Substitutions in an antibody Fv against ThiS

The target, bacterial thiamine biosynthesis protein ThiS: MIIVVNGKEVETSETGISIMGFINSKGLCPEQVVVEHNGQVVECEQWEQIKLQDNDHLEVLRFVGGG

The starting antibody Fv: VH: QVQLVQSGAELKKPGASVKLSCKASGYTFTVEALSWVKQATGQGLEWIGEIAPKFDLTYYNEKFKGRATLTADKSTSTAYMELRSLRSEDSAVYFCARDDVFEHETIWGTGTTVTVSS VL: DIQMTQSPSSLSASVGDRVTITCKASDHVKNNLAWYQQKPGQAPRLLISGASNLATGVPSRFSGSGTGKDYTLTISSLQPEDFATYYCQQDRSAPVTFGGGTKVEIK

Co-folded model of the target and the binder:
């Protein structure tokens, strides 16, 4: 599966990884991260339920003060 | 290559305001948050706050809230920090800085010296 | 606010010495800790992120360790170009805070 993260292609072998799974796999602190999925800001409470699909677009931004 | 180019030195009187600029190049300006840091002469580092231009988010250190304003112009890839009601203790070098969320790298601007004297 | 207490405030060492600088946080920073080097007239340079991750282009004589509240920067064999001030920084919680700095001088 190939997704676009911050404008760059990222290849993952894991099928059905959630947004939360992806954020955790990068060692990021969920409380400090803002995520936009396919043009829409998605709140942390939604991340486990949203499964990434081929050609999905993520914008991931770390903001120490929280989102 | 990623660069943060900061505006030139400022000489101000007490009570005035200053607006510093930080122009980004070599990356997509809106992807990462940008921070501002103060360093008074011979002193340590003090975080002023951060701005995420894409999401119109700002966060301020309480010490600077009410006097500092962080803004950005996405069309010119430039961040700004305005500091009002200047005092002598505001004399410092001011840096902008940016972390890459997926790389082990922090890029710092060259710094802008602000001198507040009567 | 999480306060960072860095020690020593200064030290003198010879080329080739092992140098150890410590940083204690007032609360757990969960490895959200960086080490910076700064020379006079320059911006800080990142050495270590995530408590122990060596930044790109940084010599392997620099290493970071620690957990929870207690963190250490080690220079295994001090070189003449390591003559600088070193800062720890936490970004676990806003406001981001820095240690007071350690000035390393060559004897």
């Amino acid at each position: 599966m190939i997704i676009v993260v911050n404008g760059k292609e990222v290849e993952t072998s894991e099928t059905g990884i959630s947004i939360m799974g992806f954020i955790n796999s990068k060692g990021l602190c969920p409380e400090q991260v803002v995520v936009e999925h396919n043009g829409q800001v998605v709140e942390c409470e939604q991340w486990e339920q949203i499964k990434l699909q081929d050609n999905d677009h993520l914008e991931v931004l770390r903001f120490v003060g929280g989102g | 290559q990623v660069q943060l180019v900061q505006s030139g030195a400022e000489l101000k009187k007490p009570g005035a305001s200053v607006k510093l600029s930080c122009k980004a190049s070599g990356y997509t300006f809106t992807v990462e948050a940008l921070s501002w840091v103060k360093q008074a002469t011979g002193q340590g580092l003090e975080w002023i706050g951060e701005i995420a231009p894409k999401f119109d988010l700002t966060y301020y250190n309480e010490k600077f809230k009410g006097r500092a304003t962080l803004t950005a112009d996405k069309s010119t890839s430039t961040a700004y920090m305005e500091l009002r009601s200047l005092r002598s203790e505001d004399s410092a070098v001011y840096f902008c800085a940016r972390d890459d969320v997926f790389e082990h790298e922090t890029i710092w601007g060259t710094g802008t010296t602000v001198t507040v004297s009567s | 606010d999480i306060q960072m207490t860095q020690s020593p405030s200064s030290l003198s060492a010879s080329v080739g010495d092992r140098v150890t600088i410590t940083c204690k946080a007032s609360d757990h920073v969960k490895n959200n800790l960086a080490w910076y080097q700064q020379k006079p007239g320059q911006a800080p340079r990142l050495l270590i992120s995530g408590a122990s991750n060596l930044a790109t282009g940084v010599p392997s004589r620099f290493s970071g360790s620690g957990t929870g509240k207690d963190y250490t920067l080690t220079i295994s064999s001090l070189q003449p170009e390591d003559f600088a001030t070193y800062y720890c920084q936490q970004d676990r919680s806003a406001p981001v805070t820095f240690g007071g700095g350690t000035k390393v001088e060559i004897k």

The site on ThiS combines strand residues, including V34, E36, E59, L61 and R62, with loops around N6, L28 and Q32 and a tail bearing F63, V64 and G65. The antibody's CDR-H1 lies by N6, CDR-H2 covers the strands and tail, CDR-H3 reaches L28 and R62, and CDR-L3 meets Q32, R62 and V64.

Antibody residues are marked heavy or light and numbered sequentially along each chain; unmarked residues belong to the target. Each mutant is compared with the parent sequence, the best design so far. All structures and binding effects here are computed, and only experiments could confirm them.

1. Which binds more strongly, heavy V31D + light N32W or the parent sequence? Prediction: the mutant appears stronger. Light N32 only grazed target Q32, whereas tryptophan lays its broad ring against L28 and R62. Heavy D31 gives up valine's contact with N6 and brings a negative charge near E59, and light D91 loses a backbone hydrogen bond to Q32. The tryptophan plausibly outweighs these costs, though neither substitution is tested alone. Both are carried forward.

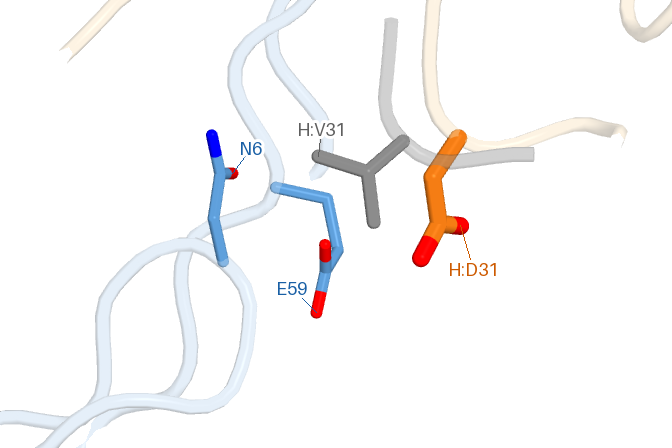
Heavy V31D beside target N6 and E59, with the old side chain gray, the new one orange and target residues blue. Only one of the repeated predictions is pictured each time, with dashes for its possible hydrogen bonds; the description keeps to bonds found in a majority of the models.

2. Heavy E50P + light R92H would impair recognition: true or false? Prediction: true, and severely. Heavy E50 rests against F63 and V64 and hydrogen-bonds to the backbone of V64 and G65. Proline, with no polar side chain, keeps only F63, which also loses contact with heavy A33. Light H92 retains the backbone bond to Q32, so suspicion falls on the missing glutamate.

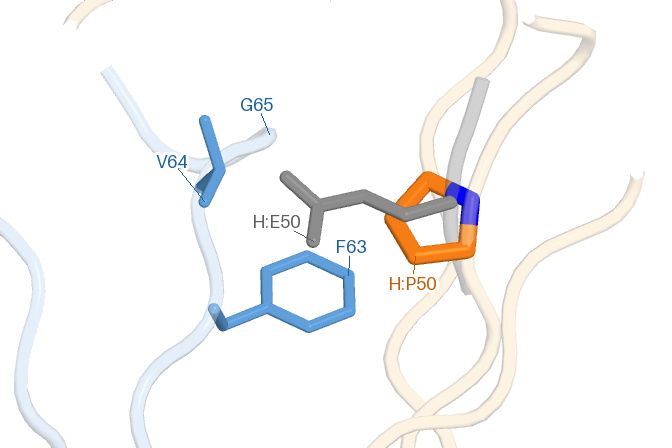
Heavy E50P with target F63, V64 and G65.

3. Should heavy D31S + heavy F55L + light A94V enhance or reduce affinity? Prediction: reduce it greatly. Heavy S31 regains N6, heavy L55 trades V41 for E36, and light V94 stays on V64. Elsewhere, heavy D99 gains a salt bridge to R62, but heavy A52 leaves L61, heavy K54 loses its salt bridge to E36, and light D91 loses its backbone bond to R62. Such scattered changes suggest a shifted fit, with no single culprit.

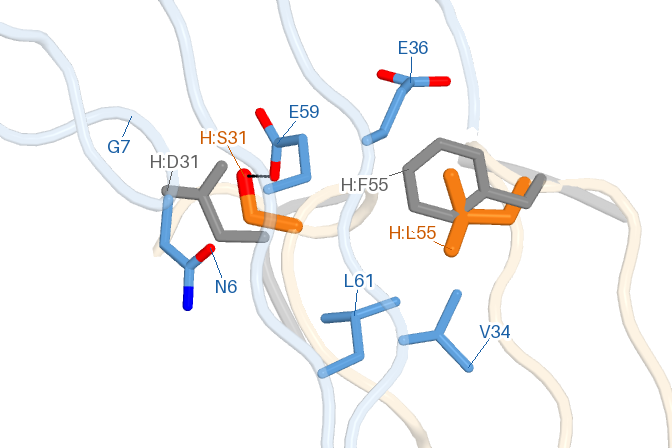
Heavy F55L and heavy D31S near target N6, V34, E36, E59 and L61, with the old binder laid onto the new pose.

4. Is heavy D31L + heavy E50D likely to strengthen binding? Prediction: no, it probably weakens it a great deal. Heavy L31 replaces the charge repulsion at E59 with packing. Heavy D50, however, holds only F63, losing the backbone bonds to V64 and G65, and heavy A33 slips off F63. Aspartate has glutamate's charge but is one carbon shorter, so reach seems to matter.

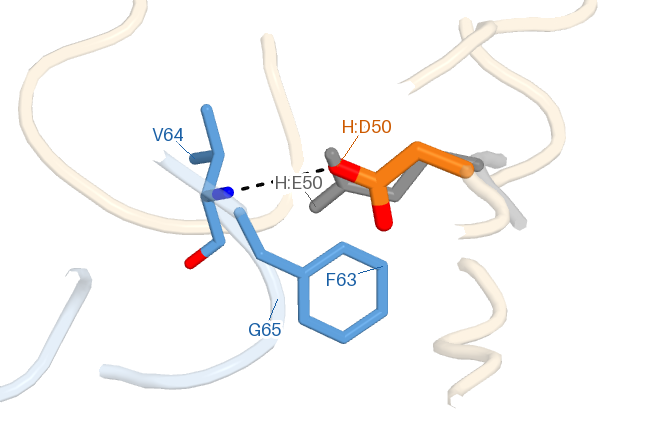
Heavy E50D beside target F63, V64 and G65.

5. What affinity change should we expect from heavy E50D + heavy E103F? Prediction: a large decrease. Heavy F103 exchanges a salt bridge with K8 for packing against K8 and V10, while heavy F102 picks up F22 and light D91 picks up V64. Heavy D50 again misses the tail's backbone, and the added packing apparently cannot make up for those hydrogen bonds.

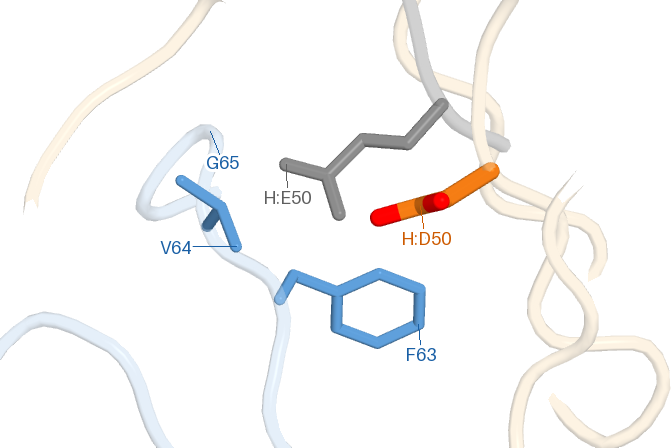
Heavy E50D and the target tail residues F63, V64 and G65.

6. Does heavy E50F + heavy L57Y compromise recognition? Prediction: yes, badly. Both original residues touch F63, and heavy E50 also bonds to the tail's backbone. The mutant cannot be placed reliably on the target, so its contacts are unknown. Phenylalanine cannot supply glutamate's hydrogen bonds, and two new rings might crowd F63.

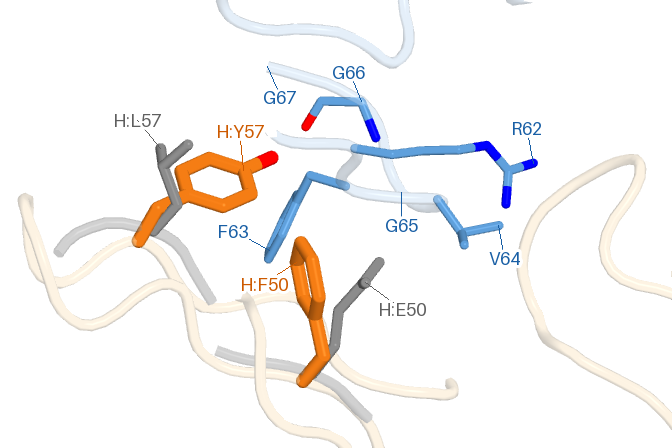
Heavy E50F + heavy L57Y laid onto the earlier design's pose, with target R62 through G67.

7. Rank heavy A33L + heavy I51K + light R92P against the parent sequence: which is stronger? Prediction: the parent sequence, by far. There, heavy A33 sits against F63, heavy I51 brushes it, and light R92 makes a backbone bond to Q32. No dependable bound structure emerges for the mutant. Extra bulk, a new charge and proline's constrained backbone are all possible causes that we cannot separate.

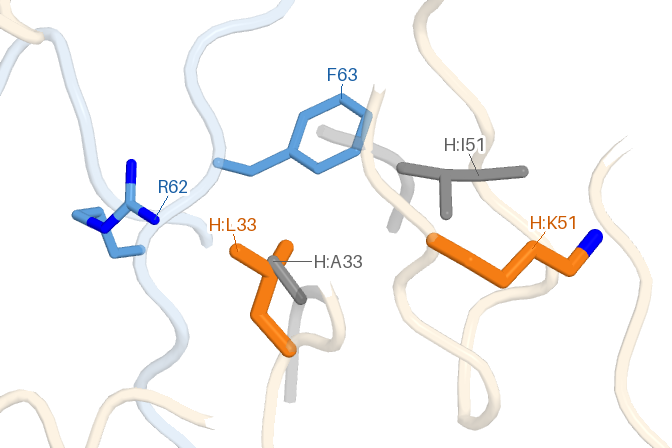
Heavy A33L and heavy I51K with target R62 and F63.

8. Is it true that heavy D31S + light D91G would impair recognition? Prediction: true, it would suffer greatly. Heavy S31 removes the like charge near E59 and only skims V60 and L61. Light G91 keeps the backbone bond to R62 but has no carboxylate for the salt bridge. Since relieving repulsion should do little harm, the lost charge pair is the likelier explanation.

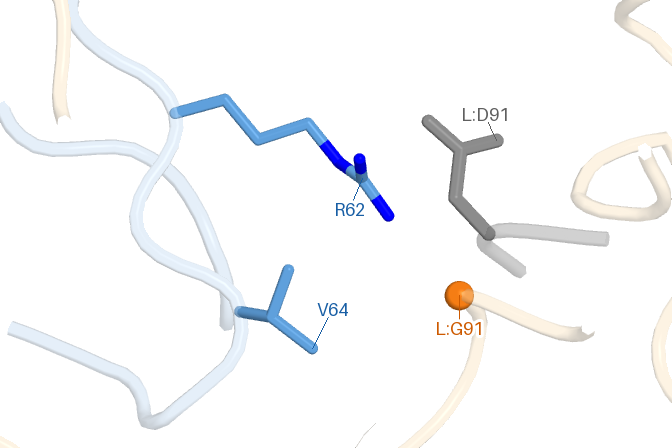
Light D91G with target R62 and V64.

9. Is heavy K54R + heavy Y59D + heavy E103W affinity-enhancing or affinity-reducing? Prediction: reducing. Heavy R54 preserves the salt bridge to E36, while heavy D59 keeps F63 but loses G65. Heavy W103 trades the K8 salt bridge for packing against K8 and V10 and a bond to V5's backbone. Heavy D100 gains a bond to N6, heavy F102 exchanges V60 for V10 and F22, and heavy A33 leaves F63. Losing the aromatic cover over the tail may outweigh the gains.

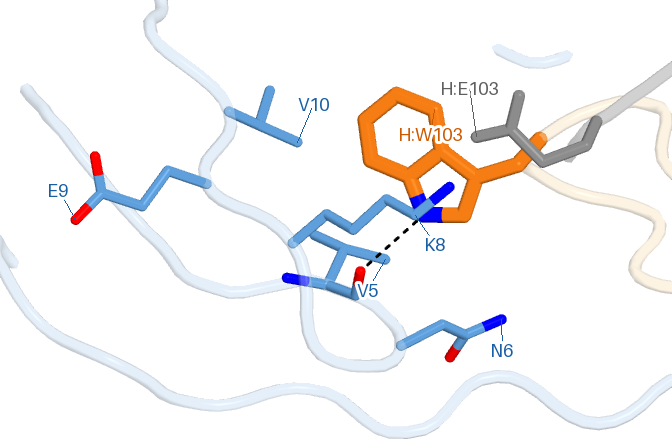
Heavy E103W among target V5, N6, K8, E9 and V10.

10. Would heavy E50V + heavy I51D tighten binding? Prediction: no, binding is probably far weaker. Valine cannot reproduce heavy E50's bonds to V64 and G65. Heavy I51 hardly meets F63, but replacing a hydrophobic side chain with a charge could disturb the antibody's own packing. With no trustworthy model of this complex, both explanations remain conjecture.

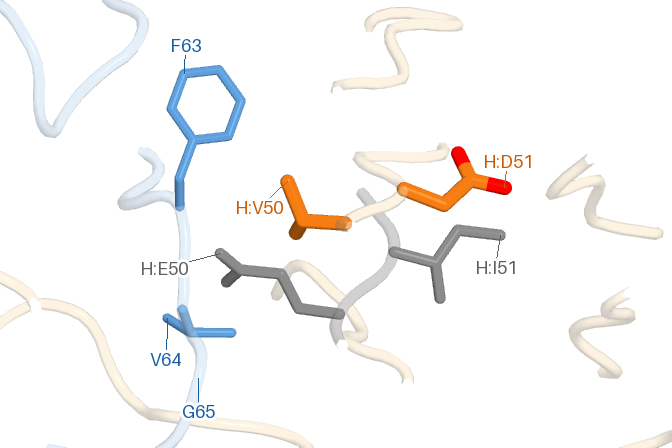
Heavy E50V + heavy I51D with target F63, V64 and G65.

11. How should affinity change with heavy A52Y + heavy F55D + light A94Y? Prediction: it falls steeply. In the parent sequence, heavy A52 fits against L61 and F63, heavy F55 covers V34, V41 and L61, and light A94 meets V64. The mutant's placement is uncertain. Tyrosines may be too large for the alanine positions, and aspartate is a poor chemical match for a hydrophobic patch.

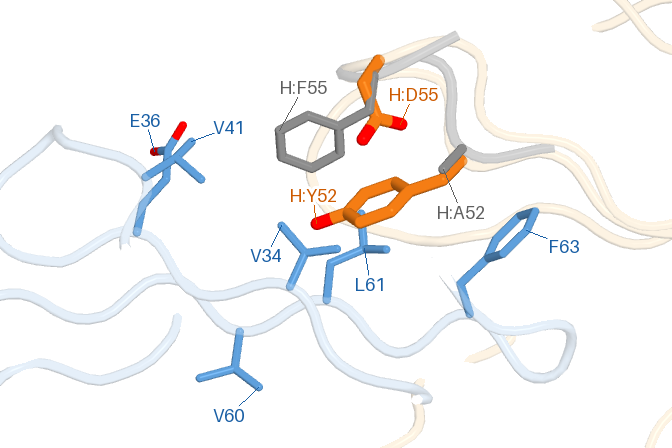
Heavy A52Y and heavy F55D laid onto the earlier design's pose, near target V34, E36, V41, L61 and F63.

12. Does recognition suffer with heavy F55W + light A94V? Prediction: yes, severely. Heavy W55 keeps V34, V41 and L61 and adds packing and a hydrogen bond with E36. Light V94 keeps V64 and adds G65. These contacts do not explain the result. Either larger side chain might strain the fit, and light A94V also appears in mutant 3, though never alone.

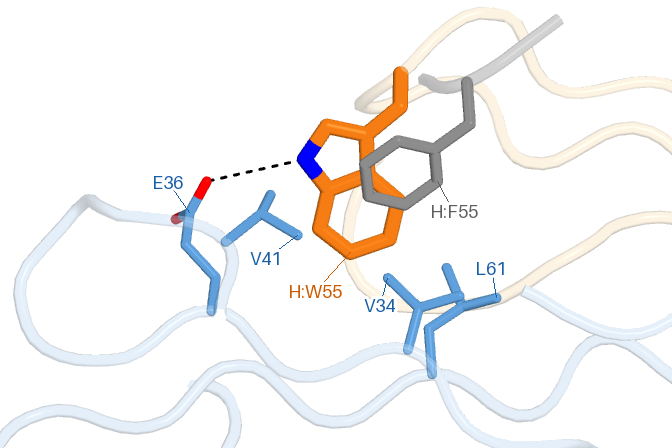
Heavy F55W with target V34, E36, V41 and L61.

13. Which holds the target more tightly, the parent sequence or heavy E50F + heavy V101L? Prediction: the parent sequence, by a wide margin. Heavy V101 normally lies against L28 and R62 while heavy E50 secures the tail. The mutant yields no reliable arrangement to inspect. Losing the glutamate could be enough, so we learn little about the leucine.

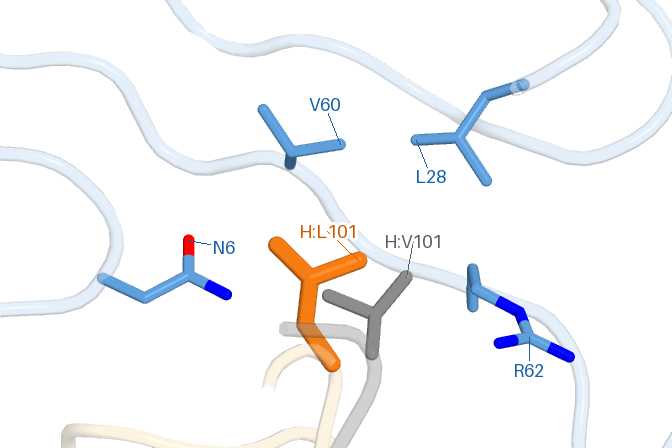
Heavy V101L with target N6, L28, V60 and R62.

14. True or false: heavy L57G + light D91L would impair recognition? Prediction: true, and by a lot. Glycine removes most of heavy L57's contact with F63, and heavy A33 loses F63 too. Light L91 retains the backbone bond to R62 but cannot form the salt bridge. Both a less enclosed F63 and the missing charge partner could contribute.

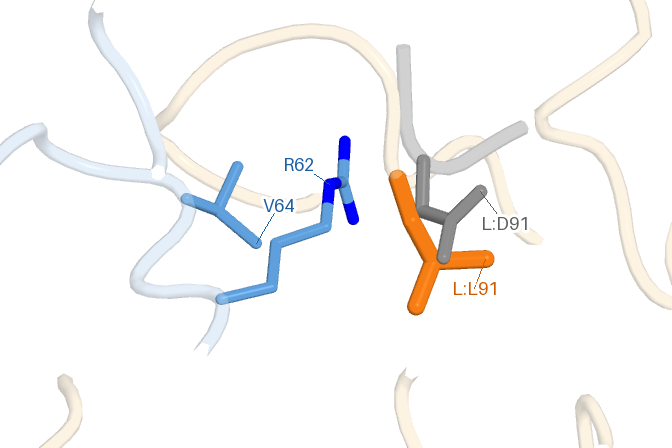
Light D91L beside target R62 and V64.

15. Do we expect heavy D31H + heavy Y59F to raise or lower affinity? Prediction: neither. Heavy H31 replaces repulsion with a hydrogen bond to E59 and contacts both N6 and E59. Heavy F59 covers F63 and G65 as tyrosine did, although heavy A33 loses F63. Small gains and losses may cancel, and the parent sequence stays.

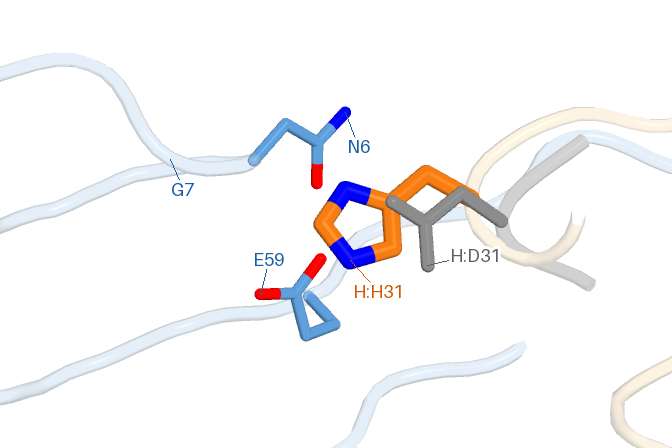
Heavy D31H with target N6, G7 and E59.

16. Is stronger binding likely from heavy I51V + heavy A52V? Prediction: no, it probably weakens. Heavy V51 loses a marginal touch on F63, heavy V52 keeps F63 but loses L61, and heavy A33 parts from F63. Notice that the larger residue at heavy position 52 reaches less of the target, perhaps because its branch props the surfaces apart.

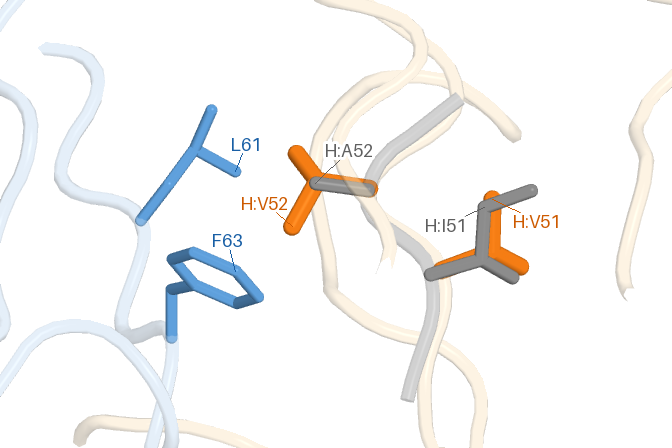
Heavy I51V + heavy A52V with target L61 and F63.

17. What happens to affinity with heavy D31R + heavy K54R? Prediction: an increase. Heavy R31 turns the repulsion at E59 into a salt bridge, lies against N6 and hydrogen-bonds to its backbone. Heavy R54 keeps the E36 salt bridge and adds contact with E59. Long, positive side chains seem to suit this acidic patch, though their shares are not separated. Both substitutions enter the parent sequence.

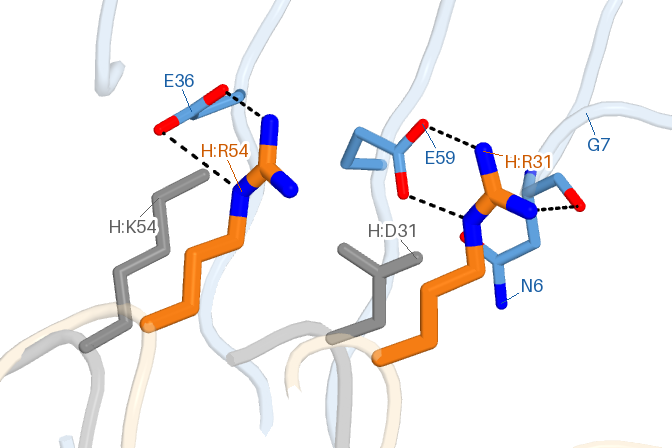
Heavy D31R + heavy K54R with target N6, G7, E36 and E59.

18. Is recognition compromised by heavy E32H + heavy F55Y + heavy T58I? Prediction: no, it improves. Heavy Y55 preserves packing against V34, E36, V41 and L61, and its hydroxyl adds a hydrogen bond to E36. Heavy positions 32 and 58 remain peripheral, just brushing L61 and F63 respectively. The new bond is a tempting explanation, but tryptophan made one too in mutant 12, so ring size or the accompanying substitutions may matter. All three are kept.

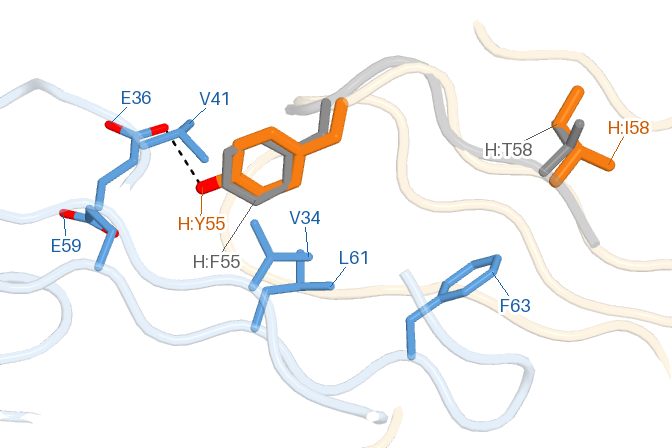
Heavy F55Y and heavy T58I with target V34, E36, V41, E59, L61 and F63.

The best design overall is mutant 18, predicted to bind far better than the start. Relative to that start, it carries heavy V31R + heavy E32H + heavy K54R + heavy F55Y + heavy T58I + light N32W.

Its sequence: VH: QVQLVQSGAELKKPGASVKLSCKASGYTFTRHALSWVKQATGQGLEWIGEIAPRYDLIYYNEKFKGRATLTADKSTSTAYMELRSLRSEDSAVYFCARDDVFEHETIWGTGTTVTVSS VL: DIQMTQSPSSLSASVGDRVTITCKASDHVKNWLAWYQQKPGQAPRLLISGASNLATGVPSRFSGSGTGKDYTLTISSLQPEDFATYYCQQDRSAPVTFGGGTKVEIK

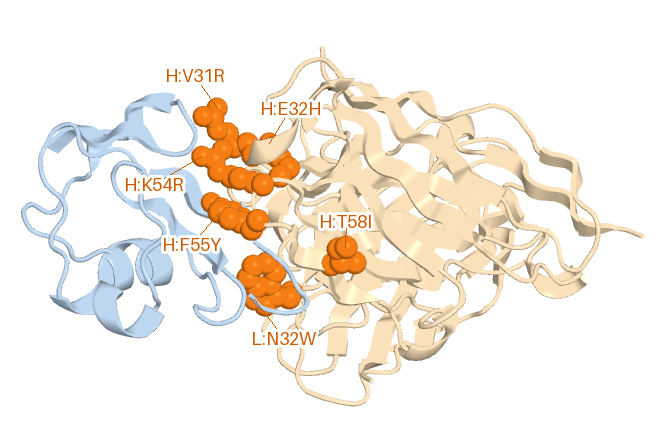
The whole final complex, with the target pale blue, the binder pale orange and side chains that differ from the start as orange spheres.

What, then, does ThiS want from a binder? Every mutant combines substitutions, so the preferences at single positions are inferences. At the tail, the predictions favor glutamate at heavy position 50, long enough to bond to the backbone of V64 and G65. They favor enclosing F63 with small heavy A33 and heavy A52, hydrophobic heavy L57 and an aromatic ring at heavy position 59, while compact light A94 and light V96 meet V64.

Around R62, they favor acidic light D91 for the salt bridge, with light W32 and heavy V101 packing alongside and heavy F102 covering V5, K26 and V60. Across the strands, they favor arginines at heavy positions 31 and 54, facing E59 and E36, and tyrosine at heavy position 55, serving both the hydrophobic patch and its acidic edge. They argue against replacing heavy E50, even with aspartate, removing light D91's charge, enlarging the interface alanines, or stripping side-chain cover from F63.